The target is the bacterial 50S ribosomal protein L23.

Target sequence: MILLKPIITEKSHQATSRGVFTFAVLPLASKSQIRQEVETLFKVNVLKITTRRAHLTPKKTGSRRLEGTAKVGKYARVQLKAGQTISLFDLKEKA

Starting nanobody, numbered sequentially along the chain: DVQLQASGGGSVQAGGSLRLSCVASQNLSRPYDLGWYRQVPGSQRERVALIFLDYIDYAGSVEGRFTISRDNAKNSIYLQMNNLKPEDSAVYYCRAGNNYAYWGQGTQVTVSS

A model of the two together, with the target as the first chain:
Amino acid sequence: MILLKPIITEKSHQATSRGVFTFAVLPLASKSQIRQEVETLFKVNVLKITTRRAHLTPKKTGSRRLEGTAKVGKYARVQLKAGQTISLFDLKEKA
Amino acid sequence: DVQLQASGGGSVQAGGSLRLSCVASQNLSRPYDLGWYRQVPGSQRERVALIFLDYIDYAGSVEGRFTISRDNAKNSIYLQMNNLKPEDSAVYYCRAGNNYAYWGQGTQVTVSS
């Protein structure tokens, strides 16, 4: 499994309205591996993937997380076919 | 399609505990995003807990008091709610998602002071 967790920030959440979903992935994950896993897991069609270096940290709320626990990782921005979504990113339900 | 059956709601005094259960109609071995939501009248449903693979997340208002877990052998997810407060009173819903969200029926939790 190369997908680690969803990345949900104000910026990445805004991007979901344009069909772009952001994940933390293993550093060695290829775009082909990311596409295959996202399409299989979520039954969606991936149009485009971009990746970038990531600074992975534990969740900060109520935490004593310190520098030095951070891990080097990779973010993947995954663009889906129009009309498709990944419900994992829904923090509030409109209905 | 996944059908979900939630149970375990009820009335409890502040400081008490409840455990919600949600049984799925089929195996949850596929990586669904599994969660519990709650809703008070006049508000949107808010997510209180999520499991996706080994990733677990909680709303800040319940962190340290609520624990989400799963039992794949029973096709079930649970929400252990400890140290309940009156503001935790709501209808609680379980959810399983992939490219579509499947909802259980709500179960009422009422916490009296």

All structures and outcomes here come from computer prediction, and none has been measured in a lab.

What does R30S, in the binder's CDR1, do?

Result: Predicted binding is essentially unchanged. Arg30 lies against target Lys43, placing two positive charges close together. Serine gives up that contact, while binder Asp33 gains a hydrogen bond to target Ser87. Lost packing may offset the relief from repulsion. The starting design remains the current lead.

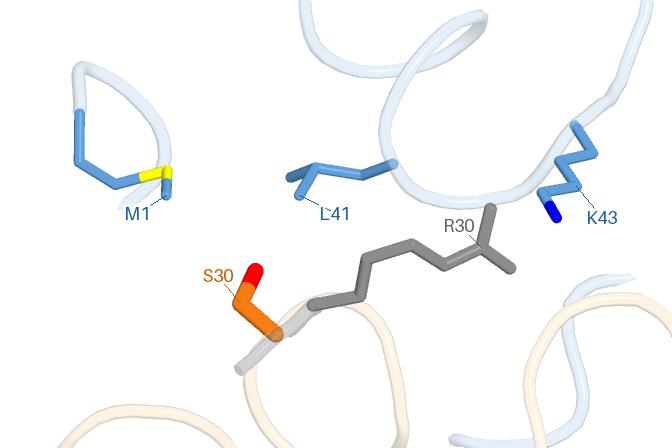
R30S near target Met1, Leu41 and Lys43, with the old side chain in gray, the new one in orange and target residues in blue. Only one of the repeated predictions is pictured each time, with dashes for its possible hydrogen bonds; some don't hold up in repeat predictions, and the text doesn't count them.

What happens when F52I and Y58K in CDR2 are combined with N99I in CDR3?

Result: Predicted affinity falls. In the current lead, Phe52 rests on target Phe42 and Leu88, Asn99 meets target Lys43, and Tyr58 has no consistent partner. The mutant cannot be placed reliably on the target, so its contacts are unknown, and no single substitution can be blamed.

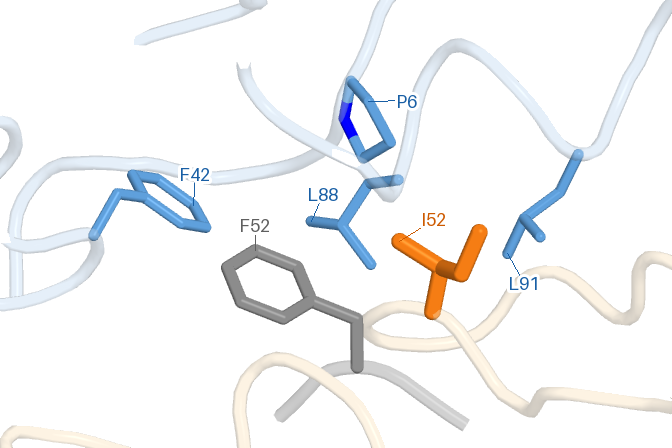
F52I with target Pro6, Phe42, Leu88 and Leu91.

How does N99G in CDR3 fare?

Result: Computed binding goes up. Asn99 lies against target Lys43, whereas glycine only grazes Leu41, Phe42 and Lys43. Its binder neighbours now engage that lysine, Asn98 through a backbone hydrogen bond and Tyr100 through packing. A small, flexible residue may let the loop settle more closely. This mutant becomes the current lead.

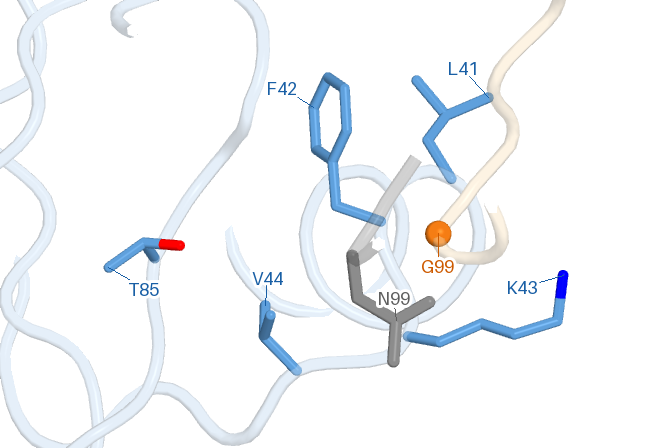
N99G with target Leu41, Phe42 and Lys43.

What is the effect of L50W in CDR2?

Result: The substitution is predicted to be severely damaging. Leu50 makes a hydrophobic contact with target Leu88, and with tryptophan no dependable binding arrangement emerges. The broad indole ring is probably too large for the space. Leucine stays.

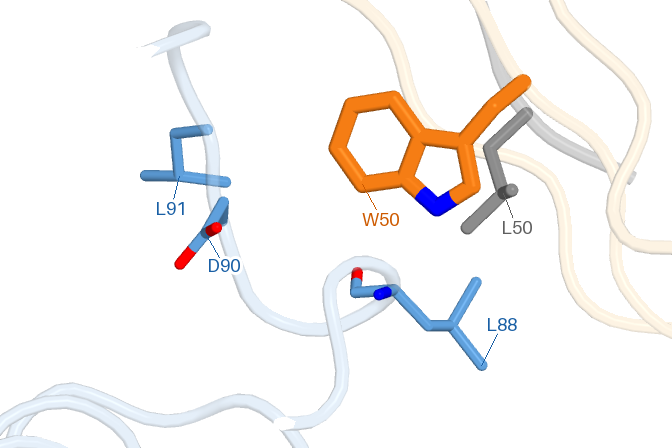
L50W beside target Leu88, Asp90 and Leu91.

What about D33G in CDR1 together with L50I and L53I in CDR2?

Result: Predicted binding is reduced. Before the change, Asp33 hydrogen-bonds to target Ser87, both Asp33 and Leu50 touch target Leu88, and Leu53 sits against target Met1 and Leu4. The mutant's position is too uncertain to show which contacts survive. The three effects cannot be separated, and none of the substitutions is kept.

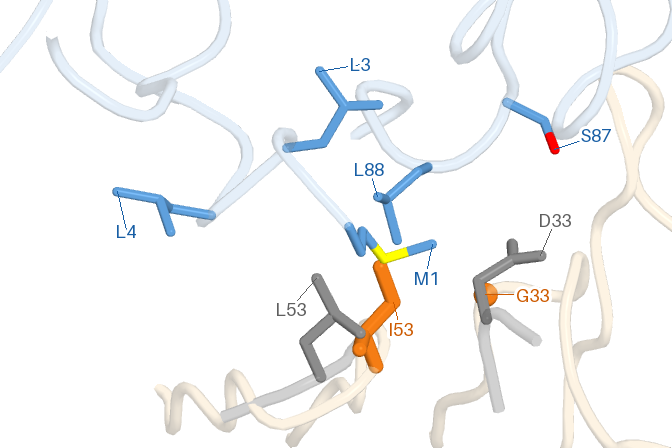
L53I and D33G with target Met1, Leu3, Leu4, Ser87 and Leu88.

How does the binder respond to a positive charge in CDR2, through L50R?

Result: Computed binding goes down. Like leucine, arginine lies against target Leu88, and it adds hydrogen bonds to the backbone of Leu88 and Asp90. Elsewhere, binder Asn98 loses its backbone hydrogen bond to target Lys43. The new bonds may not repay the cost of partly burying a charge beside a hydrophobic residue. The current lead keeps Leu50.

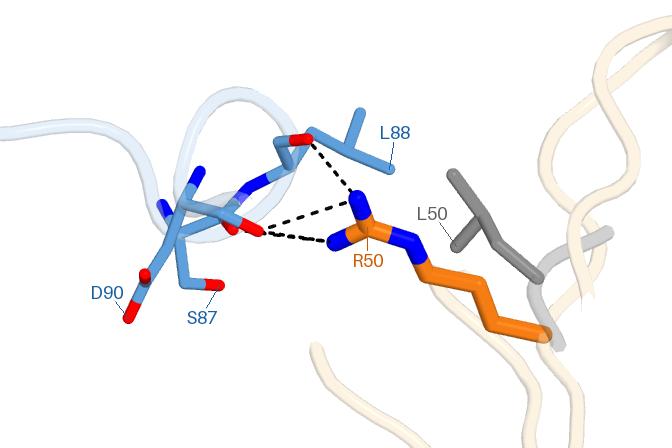
L50R with target Ser87, Leu88 and Asp90.

What follows from F52V in CDR2?

Result: Predicted affinity falls sharply. The ring of Phe52 spans target Phe42 and Leu88, while the valine mutant yields no trustworthy complex. Valine is also hydrophobic, but its short, branched side chain probably cannot fill the same space. Phe52 is retained.

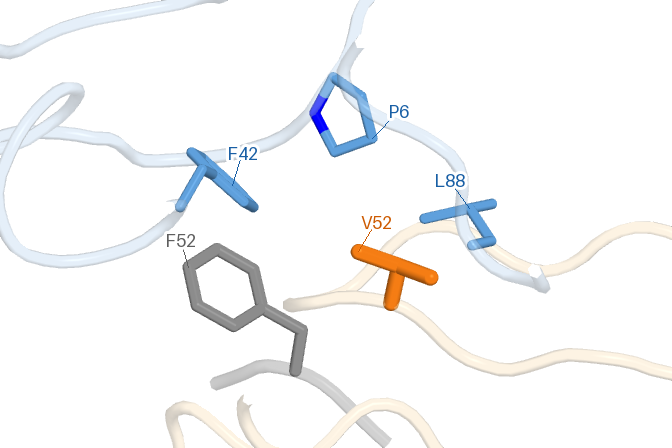
F52V with target Pro6, Phe42 and Leu88.

What do P31F and D33W in CDR1 do alongside Y55E in CDR2?

Result: Together they are expected to reduce affinity. In the current lead, Pro31 touches target Met1 and Leu41, Asp33 engages target Ser87 and Leu88, and Tyr55 covers target Lys5, Pro6 and Ile8. How the mutant would sit is unresolved. Added bulk in CDR1 or loss of the tyrosine ring could each contribute, and the set is dropped.

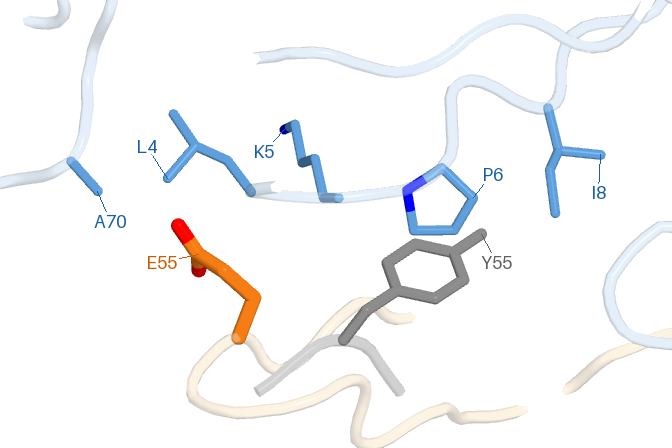
Y55E near target Leu4, Lys5, Pro6 and Ile8.

What does L53R bring to CDR2?

Result: Predicted affinity rises greatly. Leu53 offers only nonpolar contact with target Met1 and Leu4. Arginine still touches Met1, but also hydrogen-bonds to the backbone of target Leu3 and forms a salt bridge with target Glu37. Its long stem and charged tip appear to suit a hydrophobic patch with an acid beside it.

Elsewhere, binder Tyr37 replaces Arg47 in bonding to the backbone of target Asp90, and binder Arg45 and Phe52 gain contact with target Glu93 and Lys5, respectively. L53R joins N99G in the current lead.

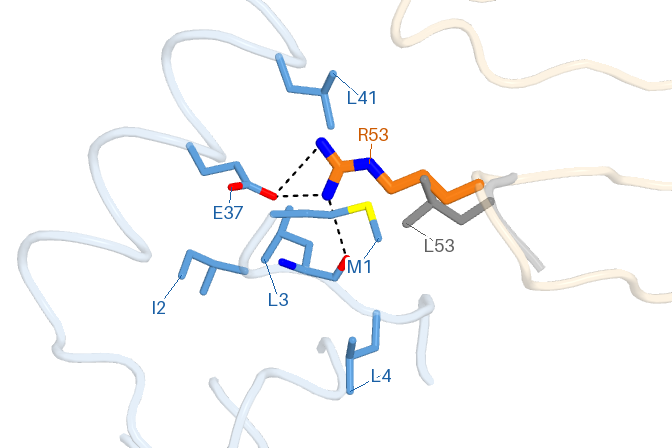
L53R with target Met1, Leu3, Leu4 and Glu37.

Does N98Y in CDR3 make a difference?

Result: It is predicted to be tolerated, with no clear gain. The backbone hydrogen bond from Asn98 to target Lys43 gives way to tyrosine packing against target Leu41 and Lys43. Binder Tyr100 loses its contact with Lys43, while binder Glu46 gains a salt bridge to target Lys92. These exchanges seem to balance, and Asn98 stays.

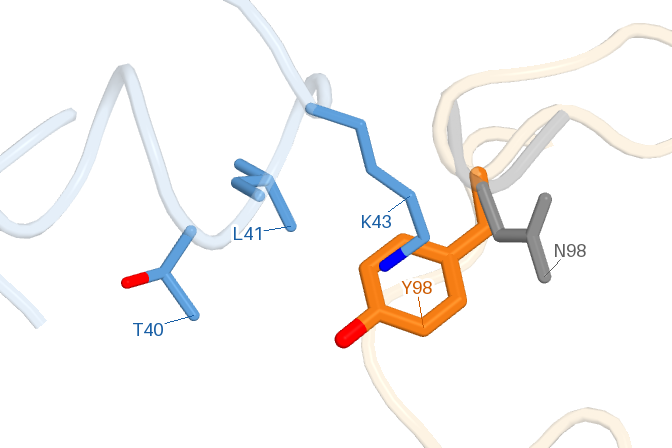
N98Y beside target Thr40, Leu41 and Lys43.

What happens with G97W in CDR3?

Result: Computed binding goes down steeply. Gly97 has no lasting target contact. Tryptophan reaches target Ser87, but the binder shifts: its Tyr37 loses the hydrogen bond to target Asp90, and its Arg45 loses both backbone pairing and packing with target Glu93. In this setting, fitting the ring in seems to pull the framework away. The current lead stands.

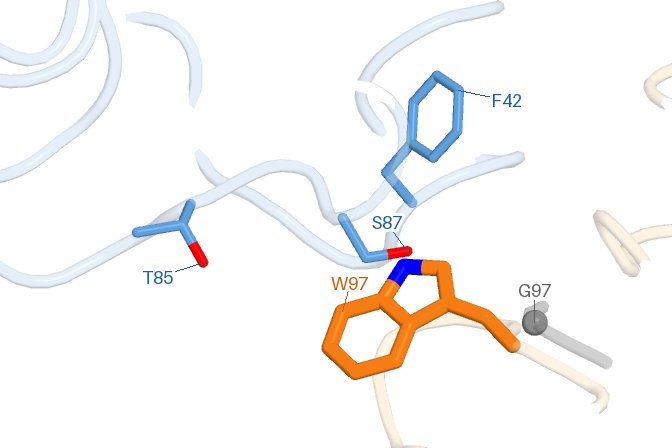
G97W with target Phe42, Thr85 and Ser87.

And D33A in CDR1?

Result: Predicted binding is greatly reduced. Asp33 rests against target Leu88, which alanine hardly reaches. Binder Arg45 and Phe52 lose packing with target Glu93 and Lys5, respectively, and binder Asn98 loses its hydrogen bond to target Lys43. A salt bridge from binder Arg95 to Glu93 and a contact from Asn98 to target Phe42 apparently fail to compensate. The mutant is set aside.

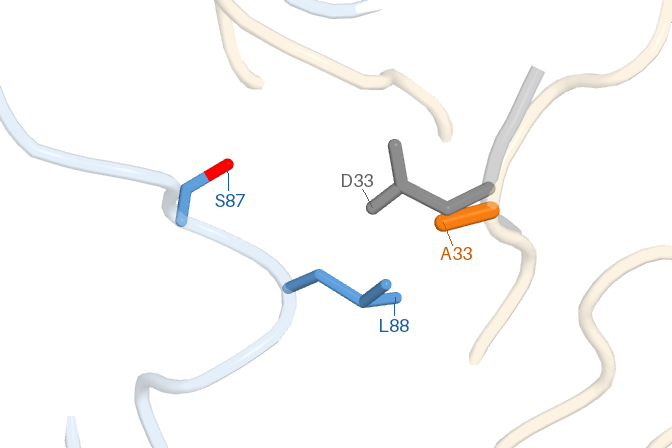
D33A next to target Ser87 and Leu88.

How does G99R in CDR3 compare with the current lead?

Result: It is expected to reduce affinity substantially. Where glycine only brushes the surface, arginine pairs its backbone with that of target Phe42 and lies against target Lys43 and Gln84. Binder Gln44 also reaches target Lys94. However, binder Asn98 and Tyr100 lose their interactions with Lys43, and binder Arg45 no longer packs against target Glu93. Both asparagine and arginine trail glycine here, suggesting that a side chain hinders its neighbours. Gly99 is kept.

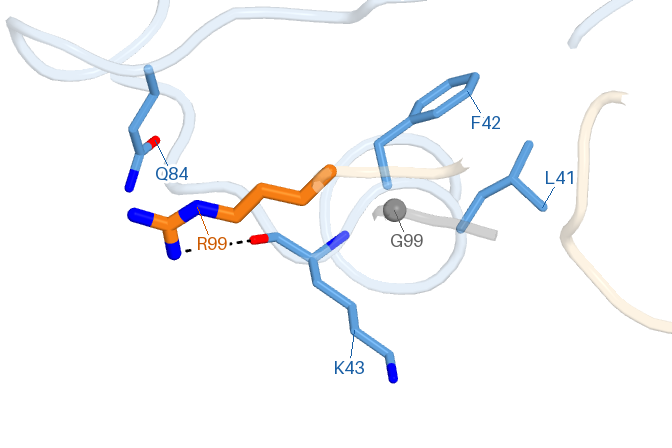
G99R with target Leu41, Phe42, Lys43 and Gln84.

What if P31F and D33A in CDR1 are made together with G97W in CDR3?

Result: Predicted binding is improved, although D33A and G97W are each very damaging alone. Phe31 gives up proline's contact with target Leu41, and Ala33 only skims target Leu88. Unlike glycine, Trp97 covers Leu88 and hydrogen-bonds to target Ser87.

Binder Tyr32 takes over target Phe42 from Phe52, which gains target Pro6. Binder Arg95 trades its hydrogen bond to Ser87 for a salt bridge with target Glu93, and binder Asn98 loses its bond to target Lys43. Alanine may open room that tryptophan then fills, but that pair is not tested without P31F, so the credit belongs to the set. All three enter the current lead.

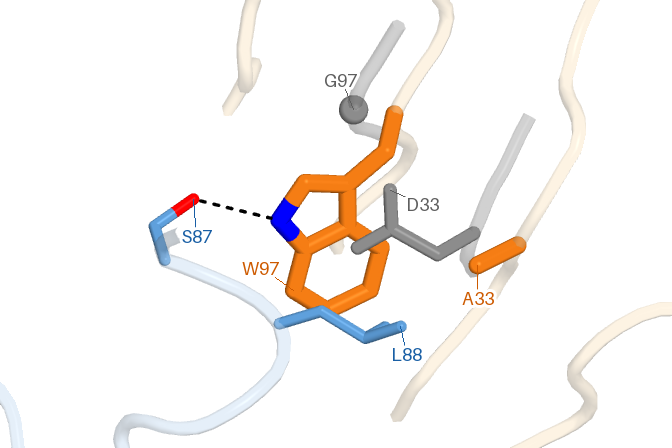
G97W and D33A with target Ser87 and Leu88.

What comes of R53Y and D54S in CDR2, plus W97Q in CDR3?

Result: The combination is predicted to be damaging. Tyr53 touches target Met1 and Leu41 but lacks arginine's bonds to target Leu3 and Glu37. Gln97 keeps the hydrogen bond to target Ser87 but not the packing against Leu88. Binder position 54 has no stable contact either way.

Binder Phe52 regains target Phe42 and binder Arg95 regains Ser87, while binder Tyr37 loses its bond to target Asp90. The losses at positions 53 and 97 are plausible causes, though neither is isolated. The current lead is unchanged.

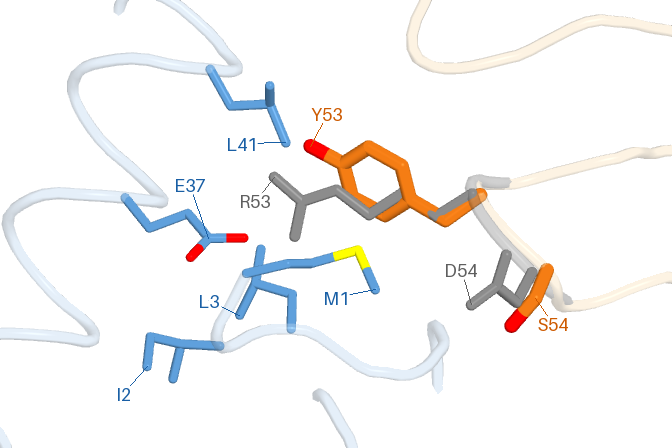
R53Y and D54S with target Met1, Leu3, Glu37 and Leu41.

How does F52V behave in the CDR2 of the current lead?

Result: Once again, predicted affinity falls a long way. Phe52 now contacts target Leu3, Leu4, Lys5, Pro6, Leu41 and Leu88. Valine reaches only Pro6 and Leu88, and binder Arg53 loses its salt bridge to target Glu37. This supports the idea that valine underfills the site, and it is not adopted.

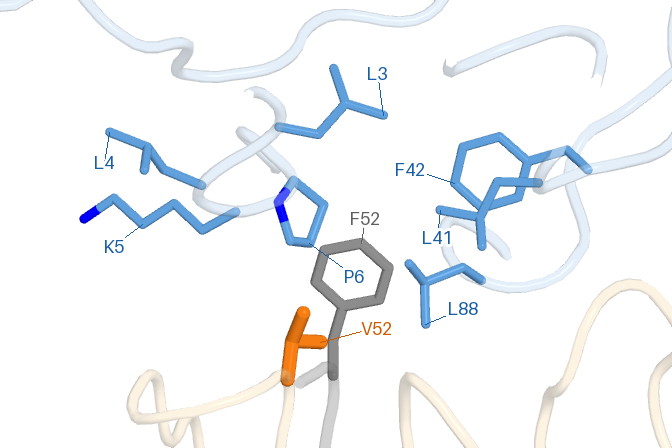
F52V among target Leu3, Leu4, Lys5, Pro6, Leu41, Phe42 and Leu88.

What about F52W at the same position?

Result: Computed binding goes down by a wide margin. Tryptophan keeps most of phenylalanine's partners, adds target Phe42, and replaces packing against target Leu4 with a hydrogen bond to its backbone. These contacts do not explain the loss, though the larger ring may fit with some strain. Phe52 stays.

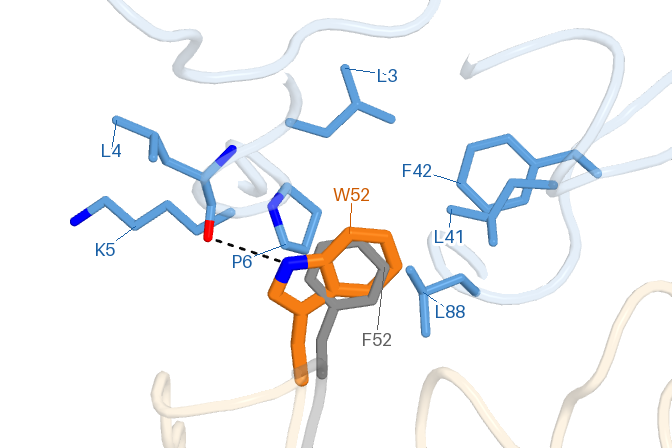
F52W among target Leu3, Leu4, Lys5, Pro6, Leu41, Phe42 and Leu88.

Which design comes out best overall?

It carries P31F, D33A, L53R, G97W and N99G. Its interface is modelled with confidence, and its predicted binding is greatly improved over the start.

Final sequence: DVQLQASGGGSVQAGGSLRLSCVASQNLSRFYALGWYRQVPGSQRERVALIFRDYIDYAGSVEGRFTISRDNAKNSIYLQMNNLKPEDSAVYYCRAWNGYAYWGQGTQVTVSS

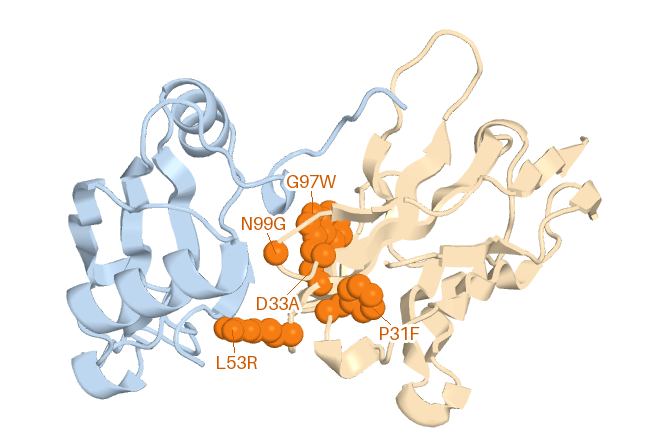
The final complex, with the target in pale blue, the binder in pale orange and side chains that differ from the start as orange spheres.

What does this target want from a binder?

The predictions favor a closely fitted hydrophobic centre. Binder Phe52 links the target's Leu3 to Pro6 stretch with Leu41 and Leu88, and binder Leu50 adds a medium-sized nonpolar contact on Leu88. Aromatic residues flank this centre, with binder Tyr55 on target Lys5 and Pro6 and binder Tyr32 on target Leu41 and Phe42.

They also favor well-placed polar contacts. Arginine at binder position 53, reaching target Glu37 and the Leu3 backbone, gives the clearest predicted gain from a single substitution. The binder's framework residues Tyr37, Arg45 and Arg47 hydrogen-bond to the target backbone from Leu88 to Glu93, and binder Arg95 pairs with the charge of Glu93. In CDR3, glycine is preferred at 99, and tryptophan at 97 is favored only in the company of Ala33 and Phe31.

The predictions argue against valine or tryptophan at binder position 52, tryptophan or arginine at 50, arginine at 99, and either D33A or G97W alone. Positions 30 and 98 accept the substitutions tried. Extra contacts at one residue can come with lower predicted affinity, so each substitution is best judged by what happens across the whole interface.